# Mutating a minibinder against a bacterial 3-sulfinopropanoyl-CoA desulfinase

Target sequence, from 3-sulfinopropanoyl-CoA desulfinase: MLGGLELGRINVAARGAGIAEGALKMAVDYAQERETFGQPISQHQAVQLKLANMATRVEASKLLVGSAANKFDSGERCDMEAGMAKYFASEAGVFCSQEAMRIFGGYSYSTEYEIERFYRDAMLMCIGEGTNELQQLIIAKQLLERNKG

Starting minibinder, 72 residues: MVKRLRIGDYRVQILKEDDGDIDALVRPVDSSRISFVLEYNAETKEYTVYFPDASDDELIEEVKEIFRELLQ

This is the structural model for those sequences.
Amino acid sequence: MLGGLELGRINVAARGAGIAEGALKMAVDYAQERETFGQPISQHQAVQLKLANMATRVEASKLLVGSAANKFDSGERCDMEAGMAKYFASEAGVFCSQEAMRIFGGYSYSTEYEIERFYRDAMLMCIGEGTNELQQLIIAKQLLERNKG
Amino acid sequence: MVKRLRIGDYRVQILKEDDGDIDALVRPVDSSRISFVLEYNAETKEYTVYFPDASDDELIEEVKEIFRELLQ
Repeated sequence: MLGGLELGRINVAARGAGIAEGALKMAVDYAQERETFGQPISQHQAVQLKLANMATRVEASKLLVGSAANKFDSGERCDMEAGMAKYFASEAGVFCSQEAMRIFGGYSYSTEYEIERFYRDAMLMCIGEGTNELQQLIIAKQLLERNKG
Repeated sequence: MVKRLRIGDYRVQILKEDDGDIDALVRPVDSSRISFVLEYNAETKEYTVYFPDASDDELIEEVKEIFRELLQ
């Protein structure tokens, strides 16, 4: 009875977080192996900043998913939290796969095929279980309702 | 379809979509941290695992067996 929609959104959020971390891991591995100008590209600050932004979104996504899932398990109303997790994690999946593509720069055929799949899957997570715009409206409704007092 | 179950020290939360896609969110019973996510794509019939640890292999196979039952 409790929230088949919320559970679906939490699971989609978990997939989005997974895609984001997968993209990050591929980018980290590649950056440590690929060399330019006599050093791994992980030593270039521009790459380091991209990896840092990706890692932060991955961690935030995992925390939001876990928090929403715990709230669902307790039987508490969690439509706002599920919406937050789904919205943020699906966007993180898109962001991280795009940044990984930029780090690869077209120089790794095997990672490019896999990262293109991640990107397509992340885009599907933005649509599935209600669009991200719908999640934003759900979040706003609950935020306003919870602050009426 | 949603399904929630326990396997040992883990909580397993499964969603099966109308198109046949299935995913599972797996977390320890005493933590909100994600152990892994298992995805089955009904179109390609492929499994994808996100966040896996080397110690998760047996649990991943147990969850795959549950997916196979749901697909029958």

The site was a largely helical surface of the target. Leu7 and Asn11 lay beside a patch of small residues, Ala14, Ala17 and Gly18, with Arg15 supplying a positive charge. A second stretch ran from Lys62 and Val65 through Ala69 and Asn70 to Phe72 and Asp73. The binder laid a five-stranded sheet and its loops across both.

All structures and effects described here came from computational prediction, and none was confirmed by experiment. Each mutant was made from the best design up to that point, the parent, and compared with it. Mutations were always in the binder.

## D23S

D23S, in the binder's third strand, was predicted to boost binding. Asp23 had hydrogen-bonded to the target's Asn11 while packing and forming a salt bridge with its Arg15. Serine gave up Arg15, but kept a hydrogen bond to Asn11 and added another through the backbone. A small, neutral side chain may have let the strand settle against Asn11, which would have been worth more than the ion pair. This mutant became the parent.

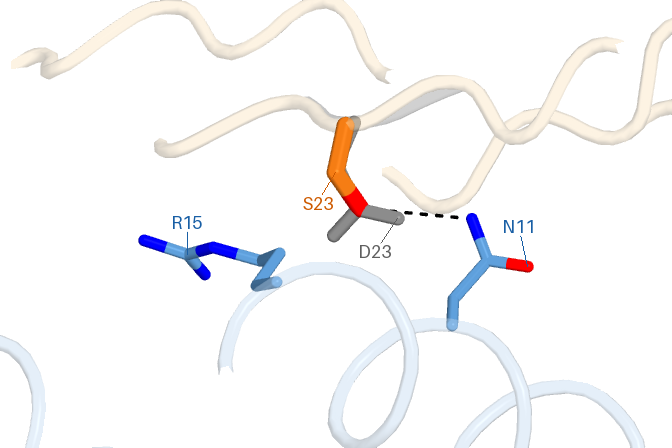
D23S near Asn11 and Arg15, with the old side chain in gray, the new one in orange and target residues in blue. Here and below, any dashes link polar atoms that lie close in one sampled model; the text counts only contacts that most of the models share.

## Q13R + I14V + R27N

Together, Q13R and I14V in the second strand and R27N in the third were predicted to diminish binding. The binder's Gln13 had hydrogen-bonded to the target's Asn11. Arginine dropped those bonds, stayed against Leu7 and reached across to Phe72 and Asp73, forming a salt bridge with the latter. Position 14 only grazed the target with either residue.

The binder's Arg27 had engaged the target's Ala69, Asn70 and Asp73, whereas the shorter Asn27 made no lasting contact. One new salt bridge apparently could not repay the losses, though the blame could not be assigned to any single mutation.

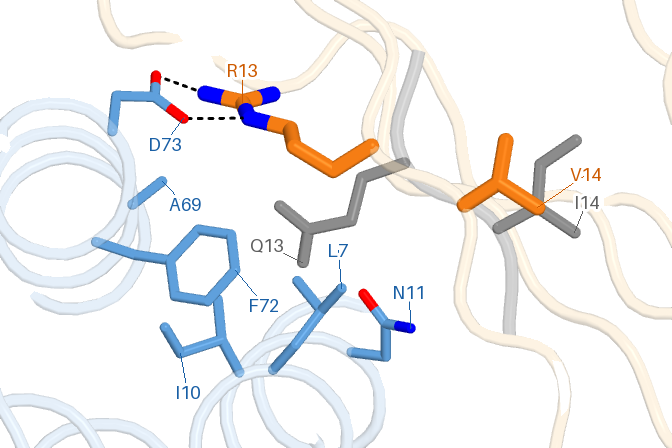
Q13R and I14V, with target residues including Leu7, Asn11, Phe72 and Asp73.

## V37L

Predicted binding was essentially unchanged by V37L, in the fourth strand. Valine had rested against the target's Ala14, and the longer leucine also reached Asn11 and Arg15. There was evidently room for an extra carbon, but the wider contact brought no clear benefit, and the parent was retained.

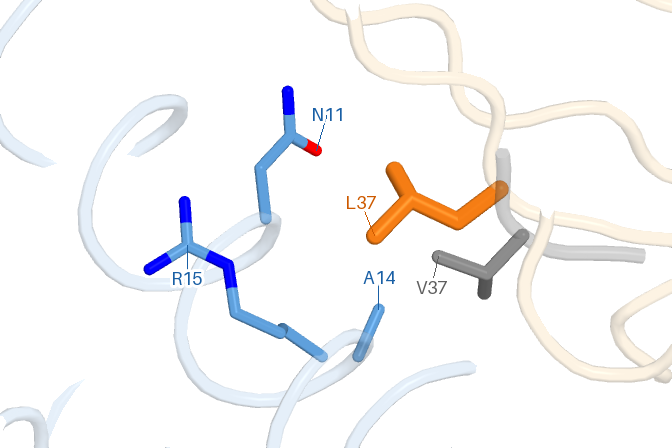
V37L with the target's Asn11, Ala14 and Arg15.

## A24I

A24I, in the third strand, was predicted to diminish binding sharply. Ala24 had only brushed the target's Asn11, yet the mutant could not be placed reliably on the target. Side chains alternate along a strand, and since the binder's residues 23 and 25 faced the target, residue 24 probably pointed into the binder's own core. Added bulk there could have distorted the sheet.

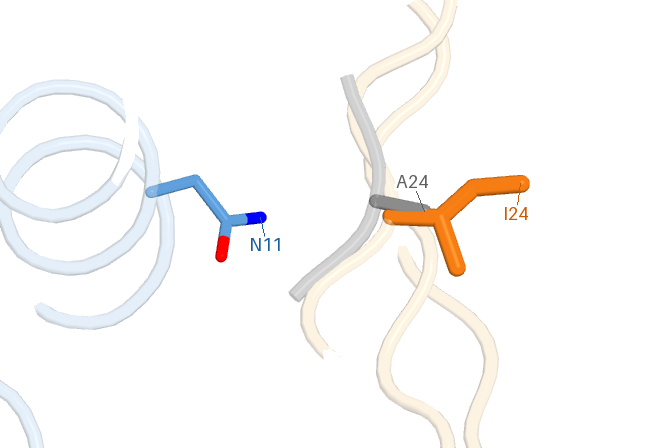
A24I with the target's Asn11.

## R11E + L15V + D21E

Combining R11E and L15V in the second strand with D21E in the third was predicted to diminish binding greatly. In the parent, the binder's Arg11 bonded to the target's Asn70 and Asp73, its Leu15 lay against the target's Gly8 and Asn11, and its Asp21 paired with the target's Arg15.

The mutant had no dependable bound arrangement. Putting a negative charge opposite Asp73 was an obvious suspect, but shortening the leucine or lengthening the aspartate could also have contributed.

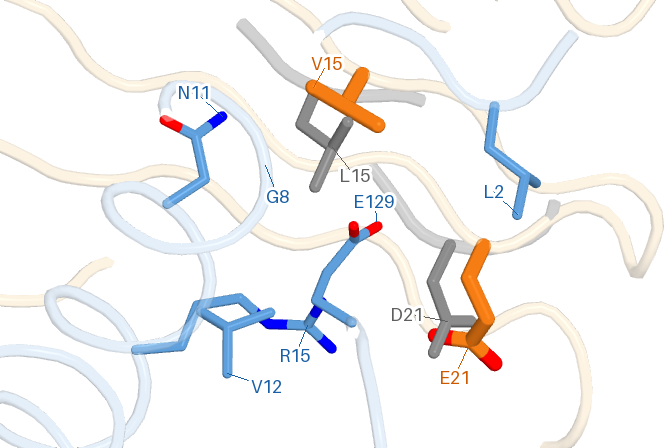
L15V and D21E, with target residues including Gly8, Asn11, Arg15 and Glu129.

## S23P

A large drop in predicted binding followed S23P, in the third strand. The serine had made both side-chain and backbone hydrogen bonds to the target's Asn11, and with proline the binder's position became uncertain. Proline has neither a hydroxyl nor a backbone NH and fits poorly within a strand, so it probably compromised both the bonding and the local shape.

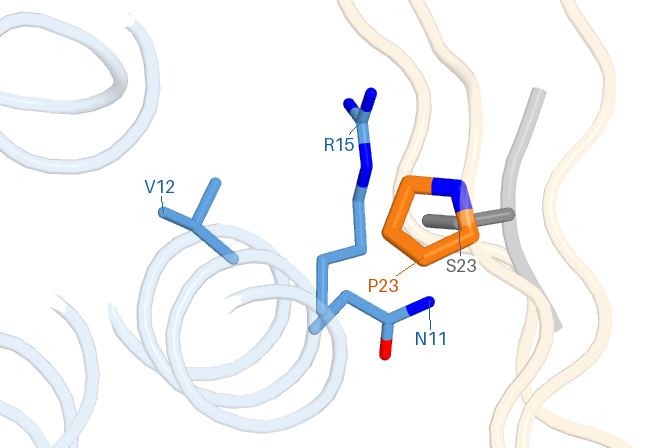
S23P laid onto the parent's pose, with the target's Asn11, Val12 and Arg15.

## Q13L

Q13L, in the second strand, was also predicted to diminish binding severely. Glutamine had combined packing against the target's Leu7 with hydrogen bonds to its Asn11, and no convincing complex emerged with leucine. Although leucine might suit Leu7, its side chain cannot form hydrogen bonds, and the result suggested that this partly polar spot needed a polar group.

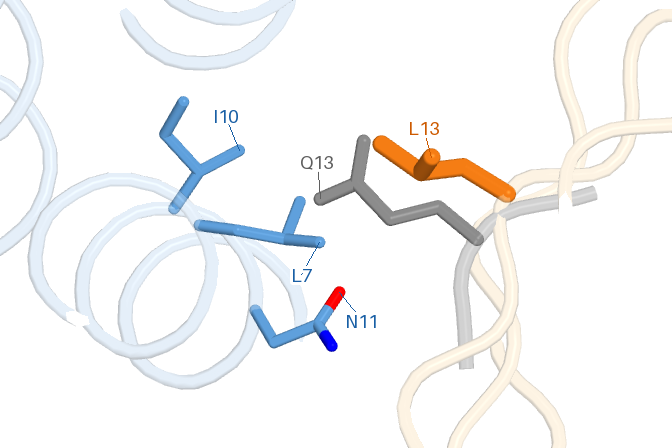
Q13L with the target's Leu7, Ile10 and Asn11.

## E17L

The prediction for E17L, in the second strand, was diminished binding. The binder's Glu17 had formed a salt bridge with the target's Arg15 while sitting near the like charge of its Glu129. Leucine removed attraction and repulsion alike, and the docking became unreliable. The salt bridge seemed to have been worth more than the repulsion cost.

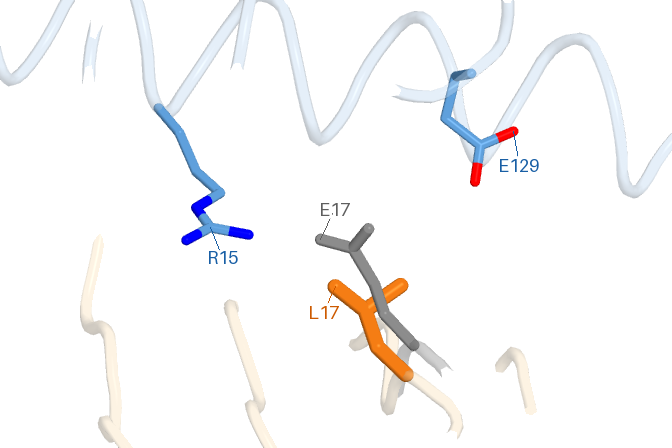
E17L with the target's Arg15 and Glu129.

## S23Q

S23Q was predicted to diminish binding, though less than proline at the same third-strand position. The serine's hydrogen bonds to the target's Asn11 gave way to an ill-defined complex. Glutamine can form hydrogen bonds too, so its length was the likelier problem. Taken with aspartate and proline, it suggested that this position favored a very small polar residue with a normal backbone.

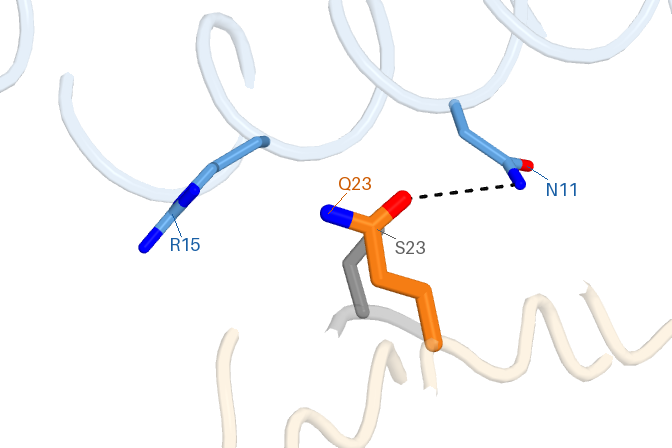
S23Q with the target's Asn11 and Arg15.

## L15T

With L15T, in the second strand, predicted binding fell steeply. Leucine had covered the target's Gly8 and Asn11, while the threonine mutant found no trustworthy placement. A glycine leaves a helix surface open for a partner's side chain, and short, branched threonine probably could not reach it. The earlier mutant carrying valine here was consistent with that reading, although it had two other mutations.

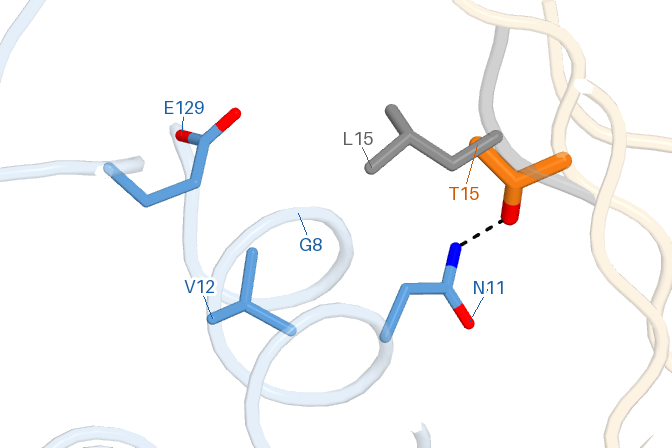
L15T with the target's Gly8, Asn11, Val12 and Glu129.

## A24L

A24L, in the third strand, was predicted to diminish binding heavily. As with isoleucine, an alanine that scarcely met the target's Asn11 was replaced, and no reliable complex remained. Leucine does not branch at the beta carbon, so size was the more plausible common cause, presumably through crowding inside the binder.

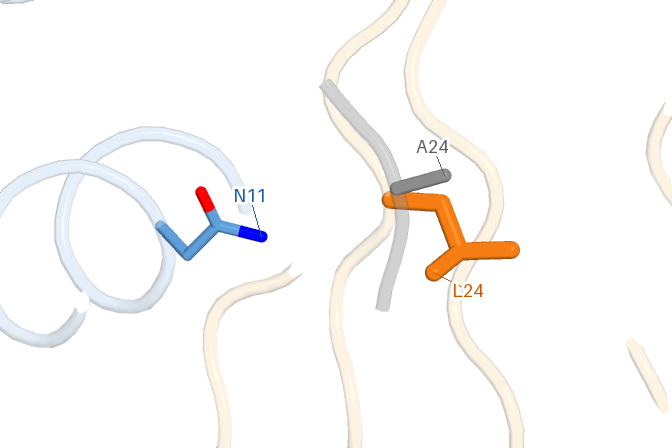
A24L laid onto the parent's pose, with the target's Asn11.

## R33E

The loop mutation R33E was predicted to boost binding. Neither arginine nor glutamate made a persistent contact with the target, so direct interactions did not explain the gain. Longer-range electrostatics may have helped, since the binder's Arg33 had approached the target's Lys62 in the Q13R + I14V + R27N mutant. R33E joined D23S in the new parent.

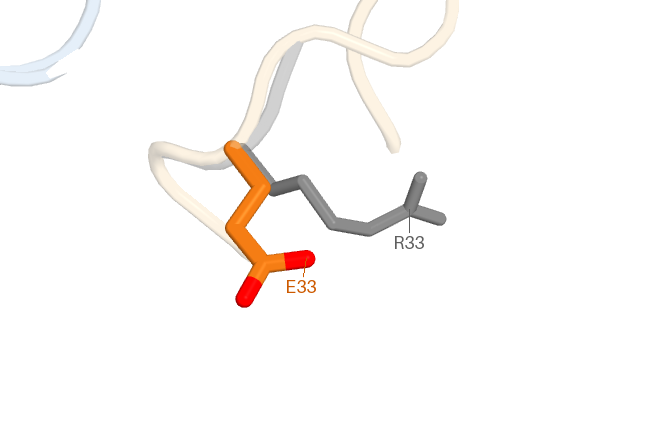
R33E, with no target residue close enough to be drawn.

## V37L with R33E in place

On the new parent, V37L again left predicted binding about where it was. The fourth-strand leucine once more extended from the target's Ala14 to its Asn11 and Arg15. Elsewhere, the binder's Val2, Leu15 and Ser23 gained packing with the target's Phe72, Leu7 and Asn11, respectively. Meanwhile, the binder's Gln13 lost its hydrogen bonds to Asn11 and its Arg4 left Leu7. Gains and losses appeared to cancel, and the mutant was not adopted.

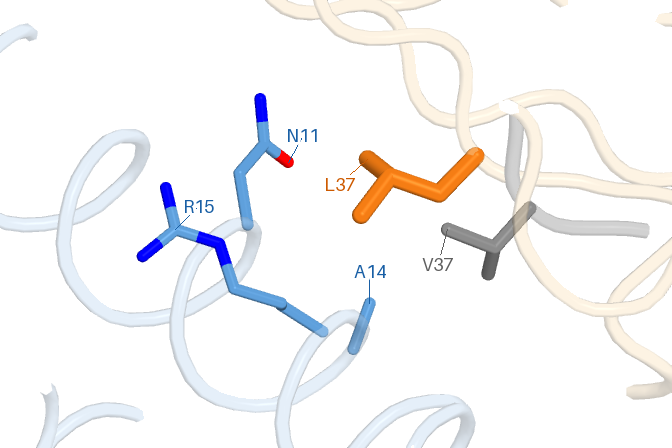
V37L in the R33E background, with the target's Asn11, Ala14 and Arg15.

## I34P

I34P, in the loop before the fourth strand, was predicted to diminish binding substantially. Isoleucine had packed against the target's Lys62 and Val65, whereas proline lost Val65 and only skimmed Lys62. A valine and the aliphatic stem of a lysine make a good seat for a hydrophobic side chain. Proline probably lacked the reach to fill it and may also have reshaped the loop.

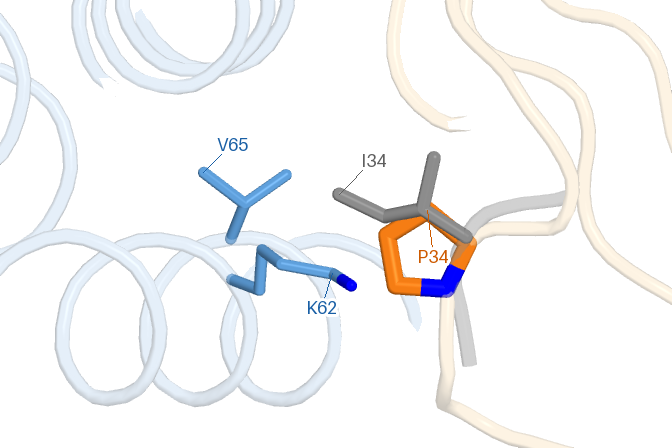
I34P with the target's Lys62 and Val65.

## R11K

R11K, in the second strand, made no appreciable difference to predicted binding. Lysine kept arginine's salt bridge with the target's Asp73 but lost the hydrogen bond to Asn70. The positive charge therefore seemed the more important feature, in keeping with the poor showing of the combination containing R11E. Arginine stayed in the parent.

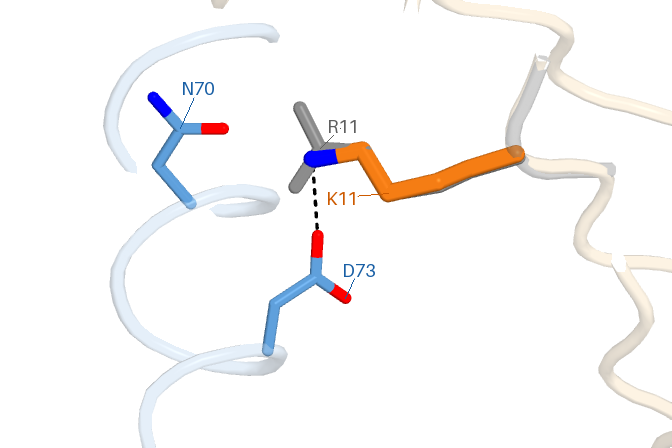
R11K with the target's Asn70 and Asp73.

## D21N

Binding was predicted to diminish with D21N, in the third strand. Aspartate had formed a salt bridge with the target's Arg15, and asparagine held no stable contact. The two residues are almost the same shape, so the loss pointed to the charge. As with E17L, removing an acidic partner of Arg15 was costly in this serine-bearing background.

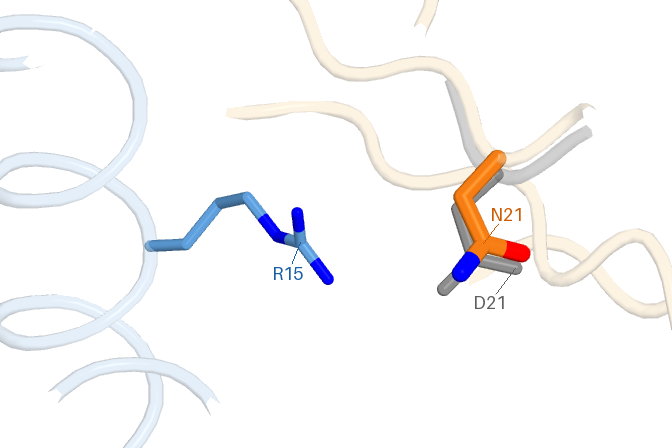
D21N with the target's Arg15.

## Q13N + V37L + L59V

Q13N in the second strand, V37L in the fourth and L59V in the helix were together predicted to boost binding greatly. The binder's Asn13 stayed against the target's Leu7 but exchanged glutamine's hydrogen bonds to Asn11 for one to Asp73. Leu37 covered the target's Asn11, Ala14 and Arg15, and position 59 had no regular target contact before or after.

Nearby, the binder's Arg4 moved off Leu7 and Phe72 to pack against Asp73 and hydrogen-bond to its backbone. The binder's Leu15 shifted from Gly8 to Leu7.

V37L alone had been neutral, so the gain seemed to need at least one of the other mutations. A better network around Asp73 was a plausible cause, but neither Q13N nor L59V was tested alone. All three were kept.

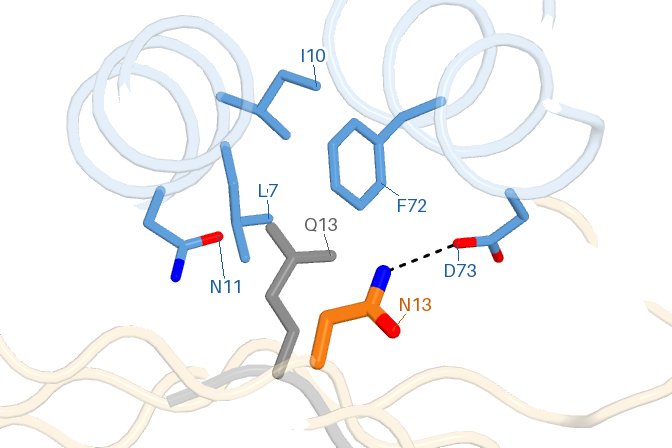
Q13N with target residues including Leu7, Asn11, Phe72 and Asp73.

## The resulting design

The best design carried Q13N + D23S + R33E + V37L + L59V. It was predicted to bind far better than the starting design, with a confidently modelled interface.

Final sequence: MVKRLRIGDYRVNILKEDDGDISALVRPVDSSEISFLLEYNAETKEYTVYFPDASDDEVIEEVKEIFRELLQ

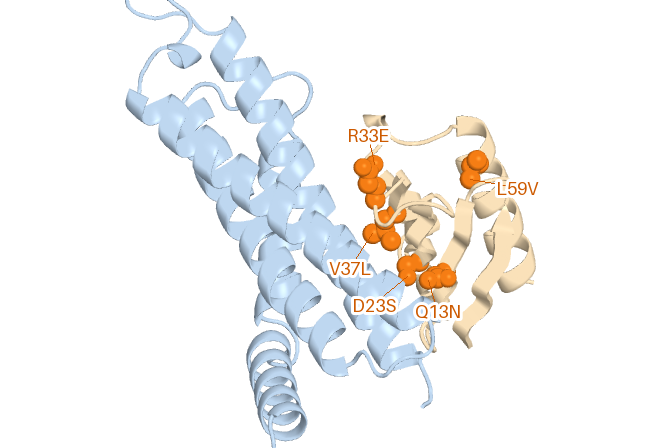
The final complex, with the target in pale blue, the binder in pale orange and side chains differing from the start as orange spheres.

## What the target wanted

The predictions favored positive and polar groups around the target's Asp73, supplied by the binder's Arg4, Arg11, Asn13 and Arg27, with lysine acceptable at position 11. The target's Asn11 was best met by a small serine at binder position 23. Its Arg15 favored acidic partners: the binder's Glu39 held that salt bridge in the final model, and Glu17 and Asp21 had mattered in earlier parents. Glutamate was also preferred to arginine at binder position 33, for reasons that remained unclear.

Hydrophobic packing came from the binder's Val2 and Leu15 on the target's Leu7, Ile34 on Val65, and valine or leucine at position 37 over Ala14. The binder's Tyr50 and Phe51 covered the surface around Gly18, although neither was varied.

The predictions argued against bulk at binder position 24, proline at 23 or 34, glutamine at 23, leucine at 13, a short branched residue at 15, and removal of the negative charge at 17 or 21.